# Designing a minibinder against RecX

The target is the bacterial regulatory protein RecX.

Target sequence: MAREDELHRAKNYAFDLLVCRDYTARQMTRKLASKGFSIEAINTTIDALKRMGYIRDERYARNWVSSRLRNNPRGRSLLKAELLRRGIDKSTVDRVLDEIDESTEYQAALKAARAQVRKHYSKLNKVVARRRLYGFLTRRGFELELVKKVIDEVLEEEEE

Starting binder sequence: DEEELREFFSDLSRSRLLAALKINYRQAMQEAPGSGGEAAKELAEKFKEMEKALREAPPSDAARAFLDNQALFQQERQ

Every structure and binding outcome here is a computed prediction, with no measurement behind it.

## Step 1: F8W, A19T, E31N

Introduced into the binder, F8W, A19T and E31N lower the predicted affinity. The binder's Phe8, in helix 1, nestles among the target's Lys11, Phe15, Ala48 and Met52. The bulkier tryptophan keeps only Ala48 and Met52, while Asn31 gives up a salt bridge to target Arg59. These losses apparently outweigh Thr19's new packing against target Phe15 and Val19. The starting design remains the running best.

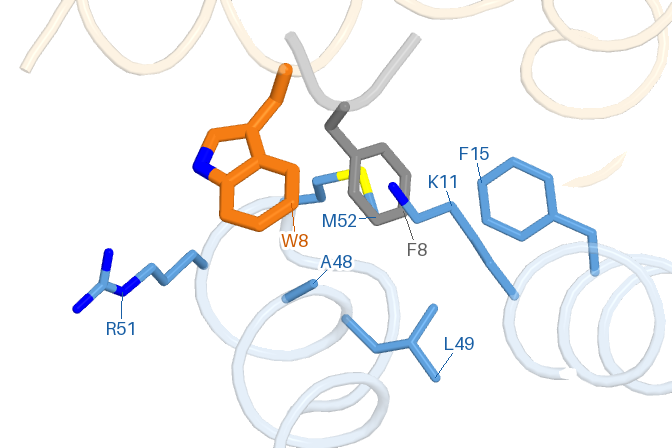
F8W beside target Lys11, Phe15, Ala48 and Met52, with the old side chain gray, the new one orange and target residues blue. Dashes in these pictures mark polar contacts in a single prediction; the description keeps to bonds found in a majority of the models.

## Step 2: F8H, D11N, R26F

The F8H, D11N, R26F variant is predicted to be far less able to bind, and has no reliable docked structure. Histidine makes position 8 more polar, and Asn11 lacks the charge that pairs with target Lys11. In helix 2, phenylalanine cannot reproduce Arg26's salt bridge to target Asp22 or its hydrogen bonds to the backbone of Leu18, Val19 and Arg21. Any of these could matter.

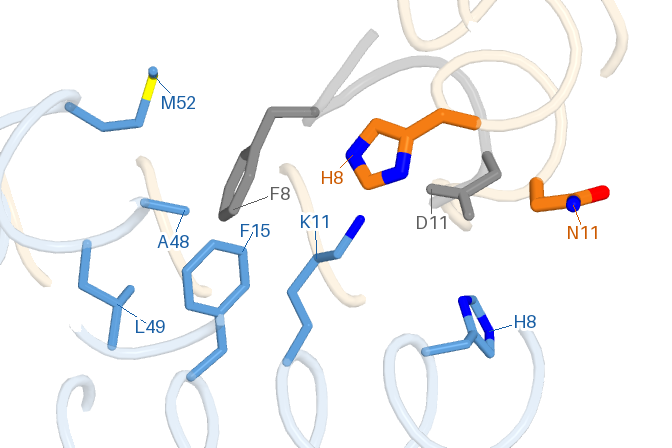
F8H and D11N, overlaid on the earlier pose, near target Lys11, Phe15 and Met52.

## Step 3: L5G, F9M, D11K, R26W

Under L5G, F9M, D11K and R26W, computed affinity falls sharply, and the binder's placement is uncertain. Glycine removes the side chain resting on target Met52, and methionine replaces the ring against target Tyr54. D11K sets a positive charge opposite target Lys11, while R26W removes the one facing target Asp22.

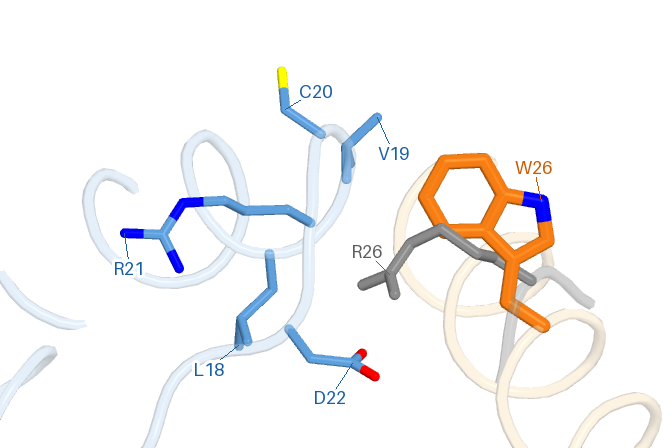
R26W beside target Leu18, Val19, Arg21 and Asp22.

## Step 4: L5N, Q30S, Q78L

For L5N, Q30S and Q78L, predicted binding is about level. The binder's Asn5 still lies against target Met52 and adds a hydrogen bond to Arg51. Ser30 preserves the bond to target Asn63, and the binder's last residue contributes little either way. The variant is not kept.

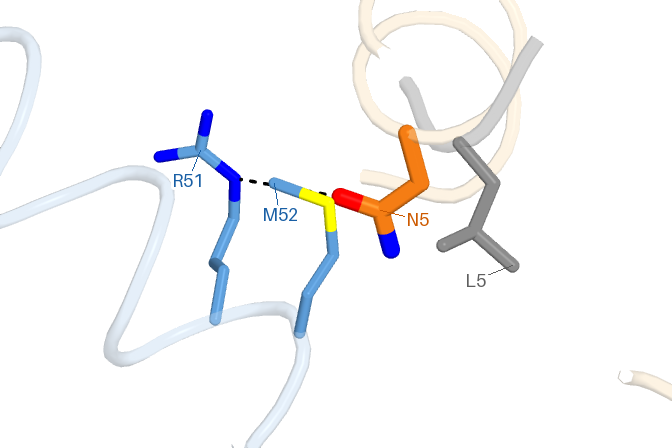
L5N beside target Arg51 and Met52.

## Step 5: L5S, L12F, S35R

The combination of L5S, L12F and S35R is likely an improvement in predicted binding. In the loop after helix 1, Phe12 covers target Lys11 and Phe15 as leucine did, and its broad ring may fit them better. Yet Ser5 only grazes target Met52, Arg35 finds no lasting partner, and the binder's Glu31 loses its salt bridge, so the contacts do not clearly explain the gain. This variant becomes the running best.

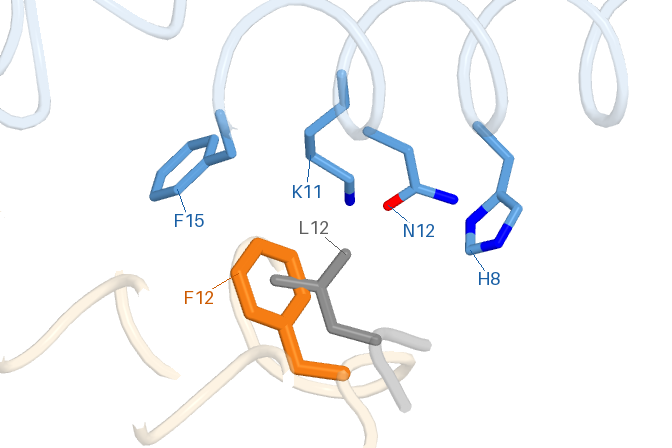
L12F beside target His8, Lys11, Asn12 and Phe15.

## Step 6: E4D, F9L, Q27H

Carrying E4D, F9L and Q27H, the binder is predicted to underperform the running best. The shorter Asp4 misses the salt bridge to target Arg51. His27 bonds to target Asp22 and Arg59 and leans on Tyr54, but drops glutamine's bond to the Tyr54 backbone. Binder Leu9 and Asn24 both lose touch with that tyrosine, which may account for the decline.

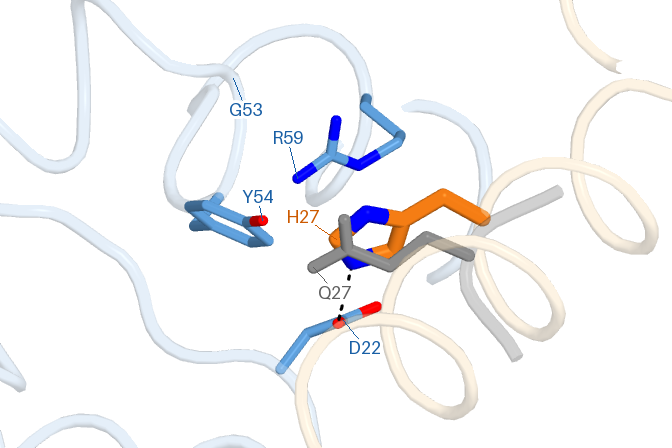
Q27H among target Asp22, Tyr54 and Arg59.

## Step 7: D11L, R26K, E31L, Q74L

Together, D11L, R26K, E31L and Q74L severely compromise the modelled affinity, leaving no dependable complex. Leucine cannot make Asp11's polar links to target His8 and Lys11, or Gln74's bond to the target Met52 backbone. Lys26 keeps the charge but lacks arginine's flat, branched array of hydrogen-bond donors. With so much changed, lysine alone cannot be blamed.

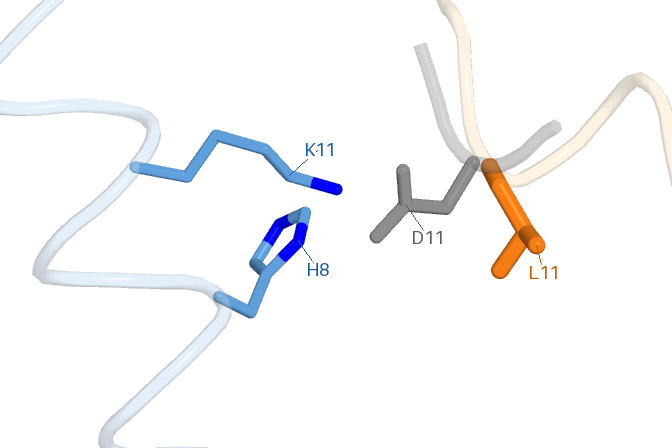
D11L, overlaid on the earlier pose, beside target His8 and Lys11.

## Step 8: E4F, Q27L, R77E

The E4F, Q27L, R77E variant is predicted to bind about as well as the running best, and is not kept. Phe4 trades a salt bridge for broader packing on target Ala48, Arg51 and Met52, while binder Asp1 takes over pairing with Arg51. Leu27 exchanges hydrogen bonds for packing on target Tyr54, and Glu77 removes a positive charge near target Arg56 and Arg59. These changes may offset the binder's Arg26 losing its links to target Asp22 and Val19.

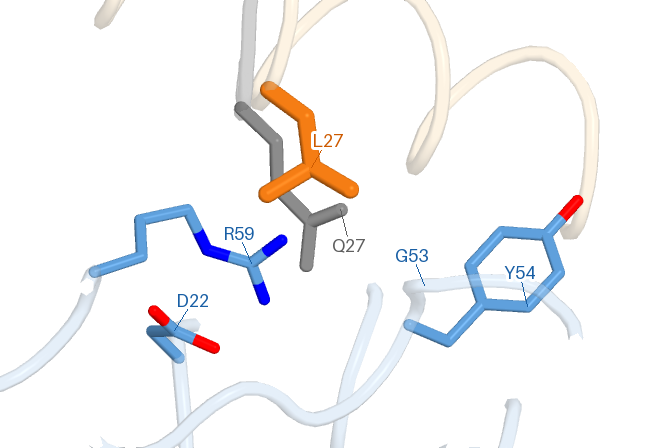
Q27L among target Asp22, Tyr54 and Arg59.

## Step 9: R16Q, A19K, P33R, Q70E

Under R16Q, A19K, P33R and Q70E, predicted affinity moves upward. The salt bridge to target Asp16 passes from binder position 16 to Lys19, whose long hydrocarbon stem also covers target Phe15 and Val19. Gln16 retains the hydrogen bond to target Asn12, Glu70 in helix 4 bonds to target Tyr54, and Arg33 makes no persistent contact. The added packing and bonding plausibly both help. All four mutations enter the running best.

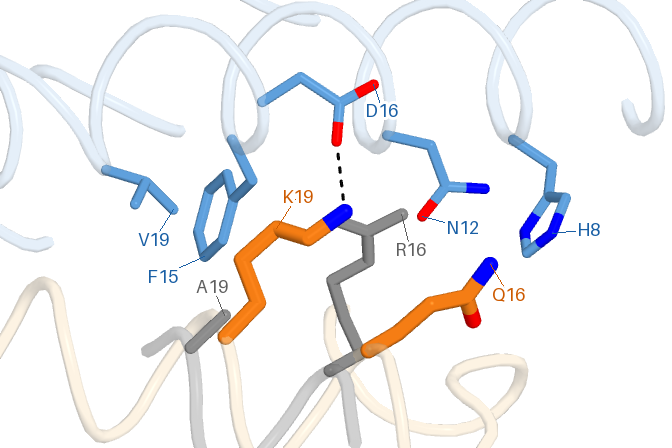
R16Q and A19K beside target Asn12, Phe15, Asp16 and Val19.

## Step 10: F12L, K19A, A20V

For F12L, K19A and A20V, the predicted direction of binding is downward. Leu12 only skims target Lys11 and Phe15, and Ala19 surrenders lysine's packing and salt bridge. Val20 reaches target Tyr54 as well as Phe15, apparently without compensating. Reversing two earlier mutations supports their value, though it does not separate them.

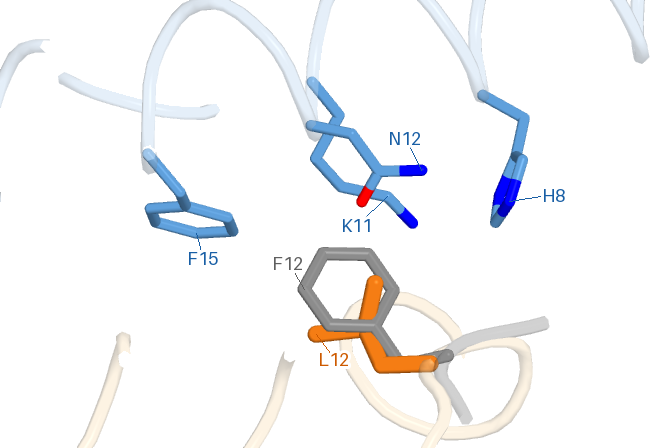
F12L beside target His8, Lys11, Asn12 and Phe15.

## Step 11: E4N, F8Y, F12Y, Q30R

The set E4N, F8Y, F12Y and Q30R is likely a setback for predicted binding. Asn4 lets go of target Arg51. Tyr8 hydrogen-bonds to that arginine but leaves target Lys11, Phe15 and Met52, while binder Phe9 loses its packing. Tyr12 gains a bond to target Lys11, and Arg30 a salt bridge to target Asp22. New polar contacts seem a poor exchange for well-seated rings.

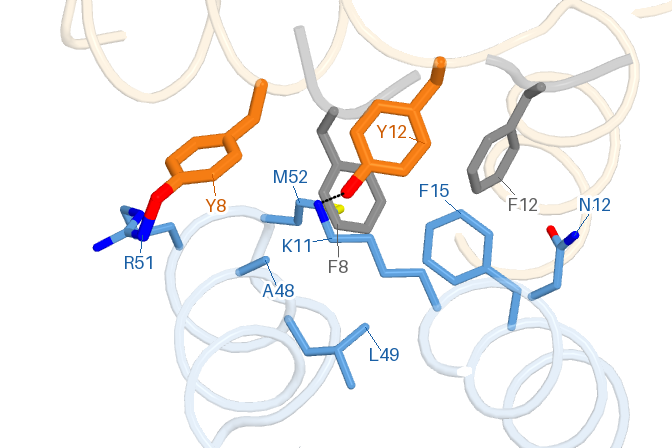
F8Y and F12Y near target Lys11, Phe15, Arg51 and Met52.

## Step 12: F12D, I23V, R26I, E70A

With F12D, I23V, R26I and E70A, the binder is predicted to fall far behind the running best, and cannot be placed with confidence. Asp12 puts a charge where a ring covers target Phe15, and Val23 trims a central hydrophobic side chain. Ile26 and Ala70 cannot supply the polar links to target Asp22 and Tyr54, respectively.

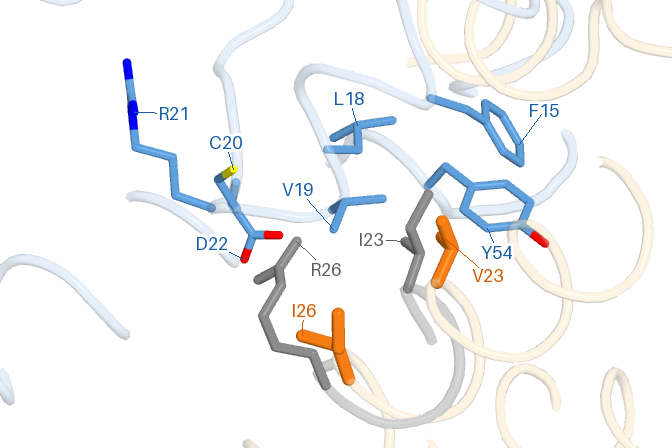
R26I and I23V, overlaid on the earlier pose, near target Phe15, Leu18, Val19, Asp22 and Tyr54.

## Step 13: F8W, F9V, N24L, R26W

Introducing F8W, F9V, N24L and R26W greatly reduces the computed affinity. Trp8 and Val9 both lose target Phe15, and Val9 also loses Tyr54. Leu24 rests on that tyrosine without asparagine's hydrogen bond. Trp26 makes none of arginine's bonds, and binder Gln27 and Gln30 release target Asp22. Both the nonpolar and polar parts of the interface suffer.

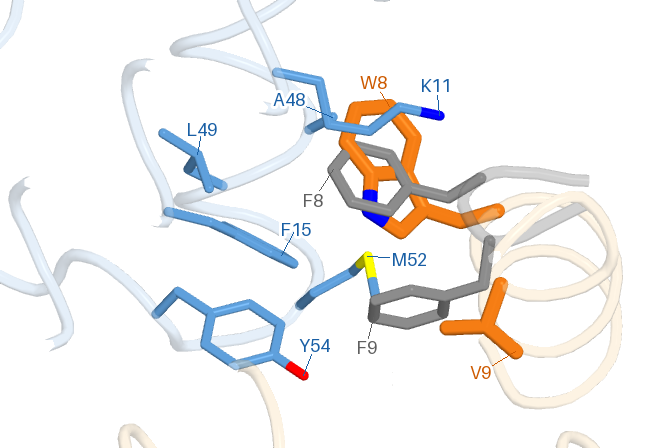
F8W and F9V near target Lys11, Phe15, Met52 and Tyr54.

## Step 14: F9M, Q30K, E31Q, R77I

The F9M, Q30K, E31Q, R77I variant is expected to bind much less well. Met9 turns from target Phe15 and Tyr54 to Met52, and binder Asp11 leaves target His8. Lys30 pairs with target Asp22 but loses Asn63. Gln31 has no stable partner, and Ile77 abandons target Met52 and Tyr54. Disturbance around helix 1 is a possible cause.

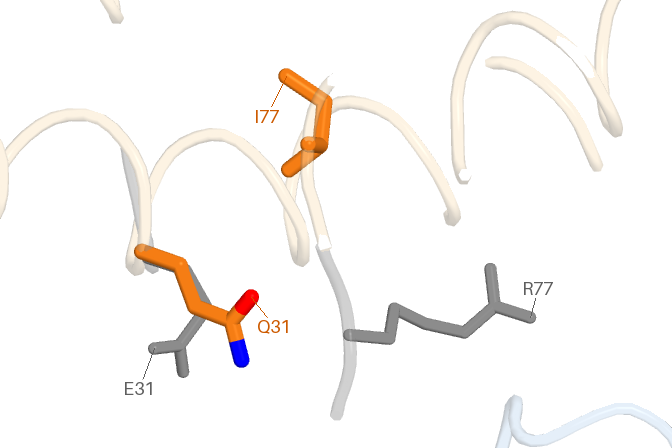
R77I and E31Q, with the old binder overlaid on the new pose and no target residue close enough to draw.

## Step 15: I23V, Q30A, Q74D, R77A

Under I23V, Q30A, Q74D and R77A, predicted affinity hardly moves, and the running best stands. Val23 keeps isoleucine's contacts with target Phe15, Leu18, Val19 and Tyr54. The other mutations erase hydrogen bonds to target Asp22, Asn63 and the Met52 backbone, which therefore look dispensable. This suggests that I23V is not the main problem in step 12, nor the loss of Arg77 in step 14.

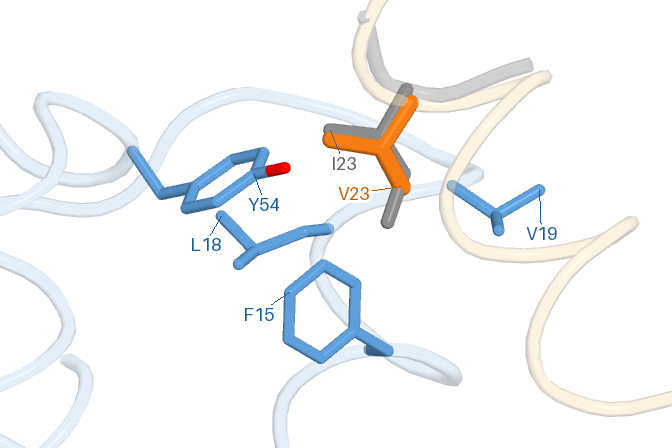
I23V against target Phe15, Leu18, Val19 and Tyr54.

## Step 16: F8L, Q16L, R26W

For F8L, Q16L and R26W, predicted binding drops steeply. Leu8 retreats to target Arg51 and Met52, losing Lys11, Phe15 and Ala48. Leu16 swaps its hydrogen bond to target Asn12 for contact with Phe15. Trp26 merely brushes target Val19, so arginine's network is again missing.

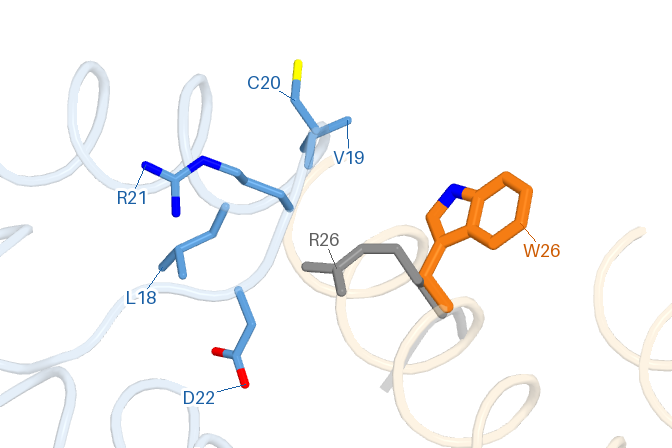
R26W near target Leu18, Val19, Arg21 and Asp22.

## Step 17: E4Q, F9I, I23W

The combination of E4Q, F9I and I23W is likely a major setback for predicted binding, with no trustworthy docked model. Gln4 lacks the charge for target Arg51, and Ile9 removes a ring from target Phe15 and Tyr54. Tryptophan may be too large for position 23, where isoleucine and valine both fit.

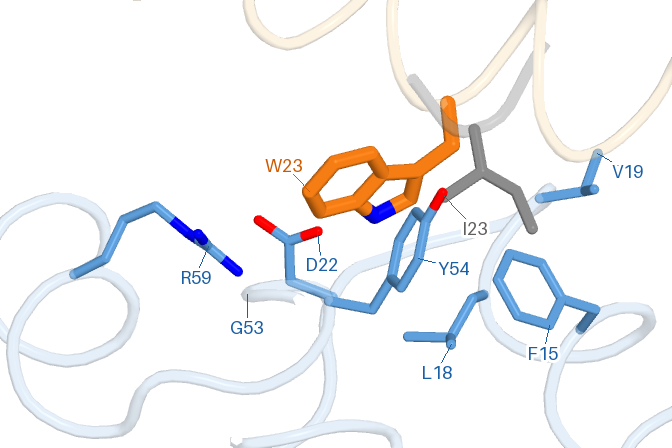
I23W near target Phe15, Leu18, Val19 and Tyr54.

## Step 18: F12Y, R26W, Q30S, E70I

Carrying F12Y, R26W, Q30S and E70I, the binder is predicted to trail the running best by a wide margin. Tyr12 shifts from target Lys11 toward His8, and Ile70 loses the bond to target Tyr54. Trp26, Ser30 and the binder's unchanged Gln27 all stop bonding to target Asp22. Since position 30 tolerates small residues in steps 4 and 15, R26W is a likelier cause than Q30S.

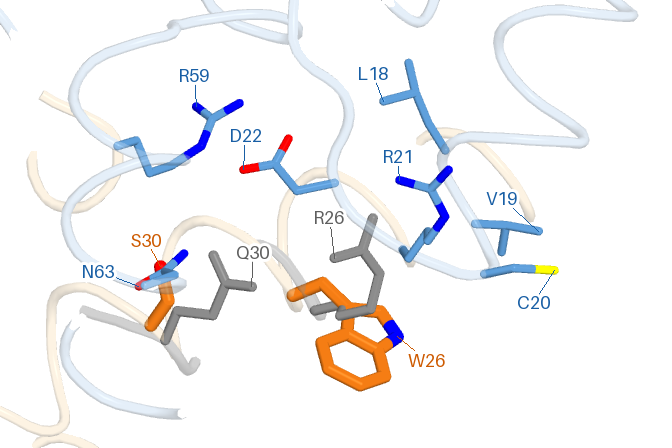
R26W and Q30S near target Val19, Asp22, Arg59 and Asn63.

## What RecX wants from a binder

The best design comes from step 9 and carries L5S, L12F, R16Q, A19K, P33R, S35R and Q70E. It is predicted to bind far better than the starting design, with a confidently modelled interface.

Final binder sequence: DEEESREFFSDFSRSQLLKALKINYRQAMQEARGRGGEAAKELAEKFKEMEKALREAPPSDAARAFLDNEALFQQERQ

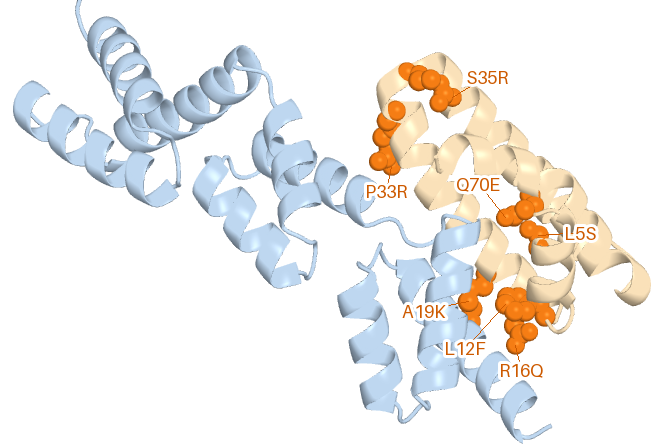
The final complex, with the target pale blue, the binder pale orange and side chains that differ from the start as orange spheres.

Because the mutations come in groups, preferences at single positions are inferences. The predictions favor covering the target's hydrophobic surface around Phe15, Val19, Met52 and Tyr54 with phenylalanines at binder positions 8, 9 and 12, and isoleucine or valine at 23. Lysine suits position 19, where it combines packing with a salt bridge to target Asp16.

Around that core, the predictions favor arginine at binder position 26, facing target Asp22 and the neighbouring backbone: every variant replacing it fares far worse. Asp11 complements target His8 and Lys11, while polar side chains at binder positions 24 and 70 can bond to target Tyr54. Binder positions 5, 30, 74 and 77 appear more forgiving.

The changes to avoid, by these predictions, are replacing the binder's Arg26 or its three interface phenylalanines, even with other aromatics, removing the negative charge at position 11, and crowding position 23.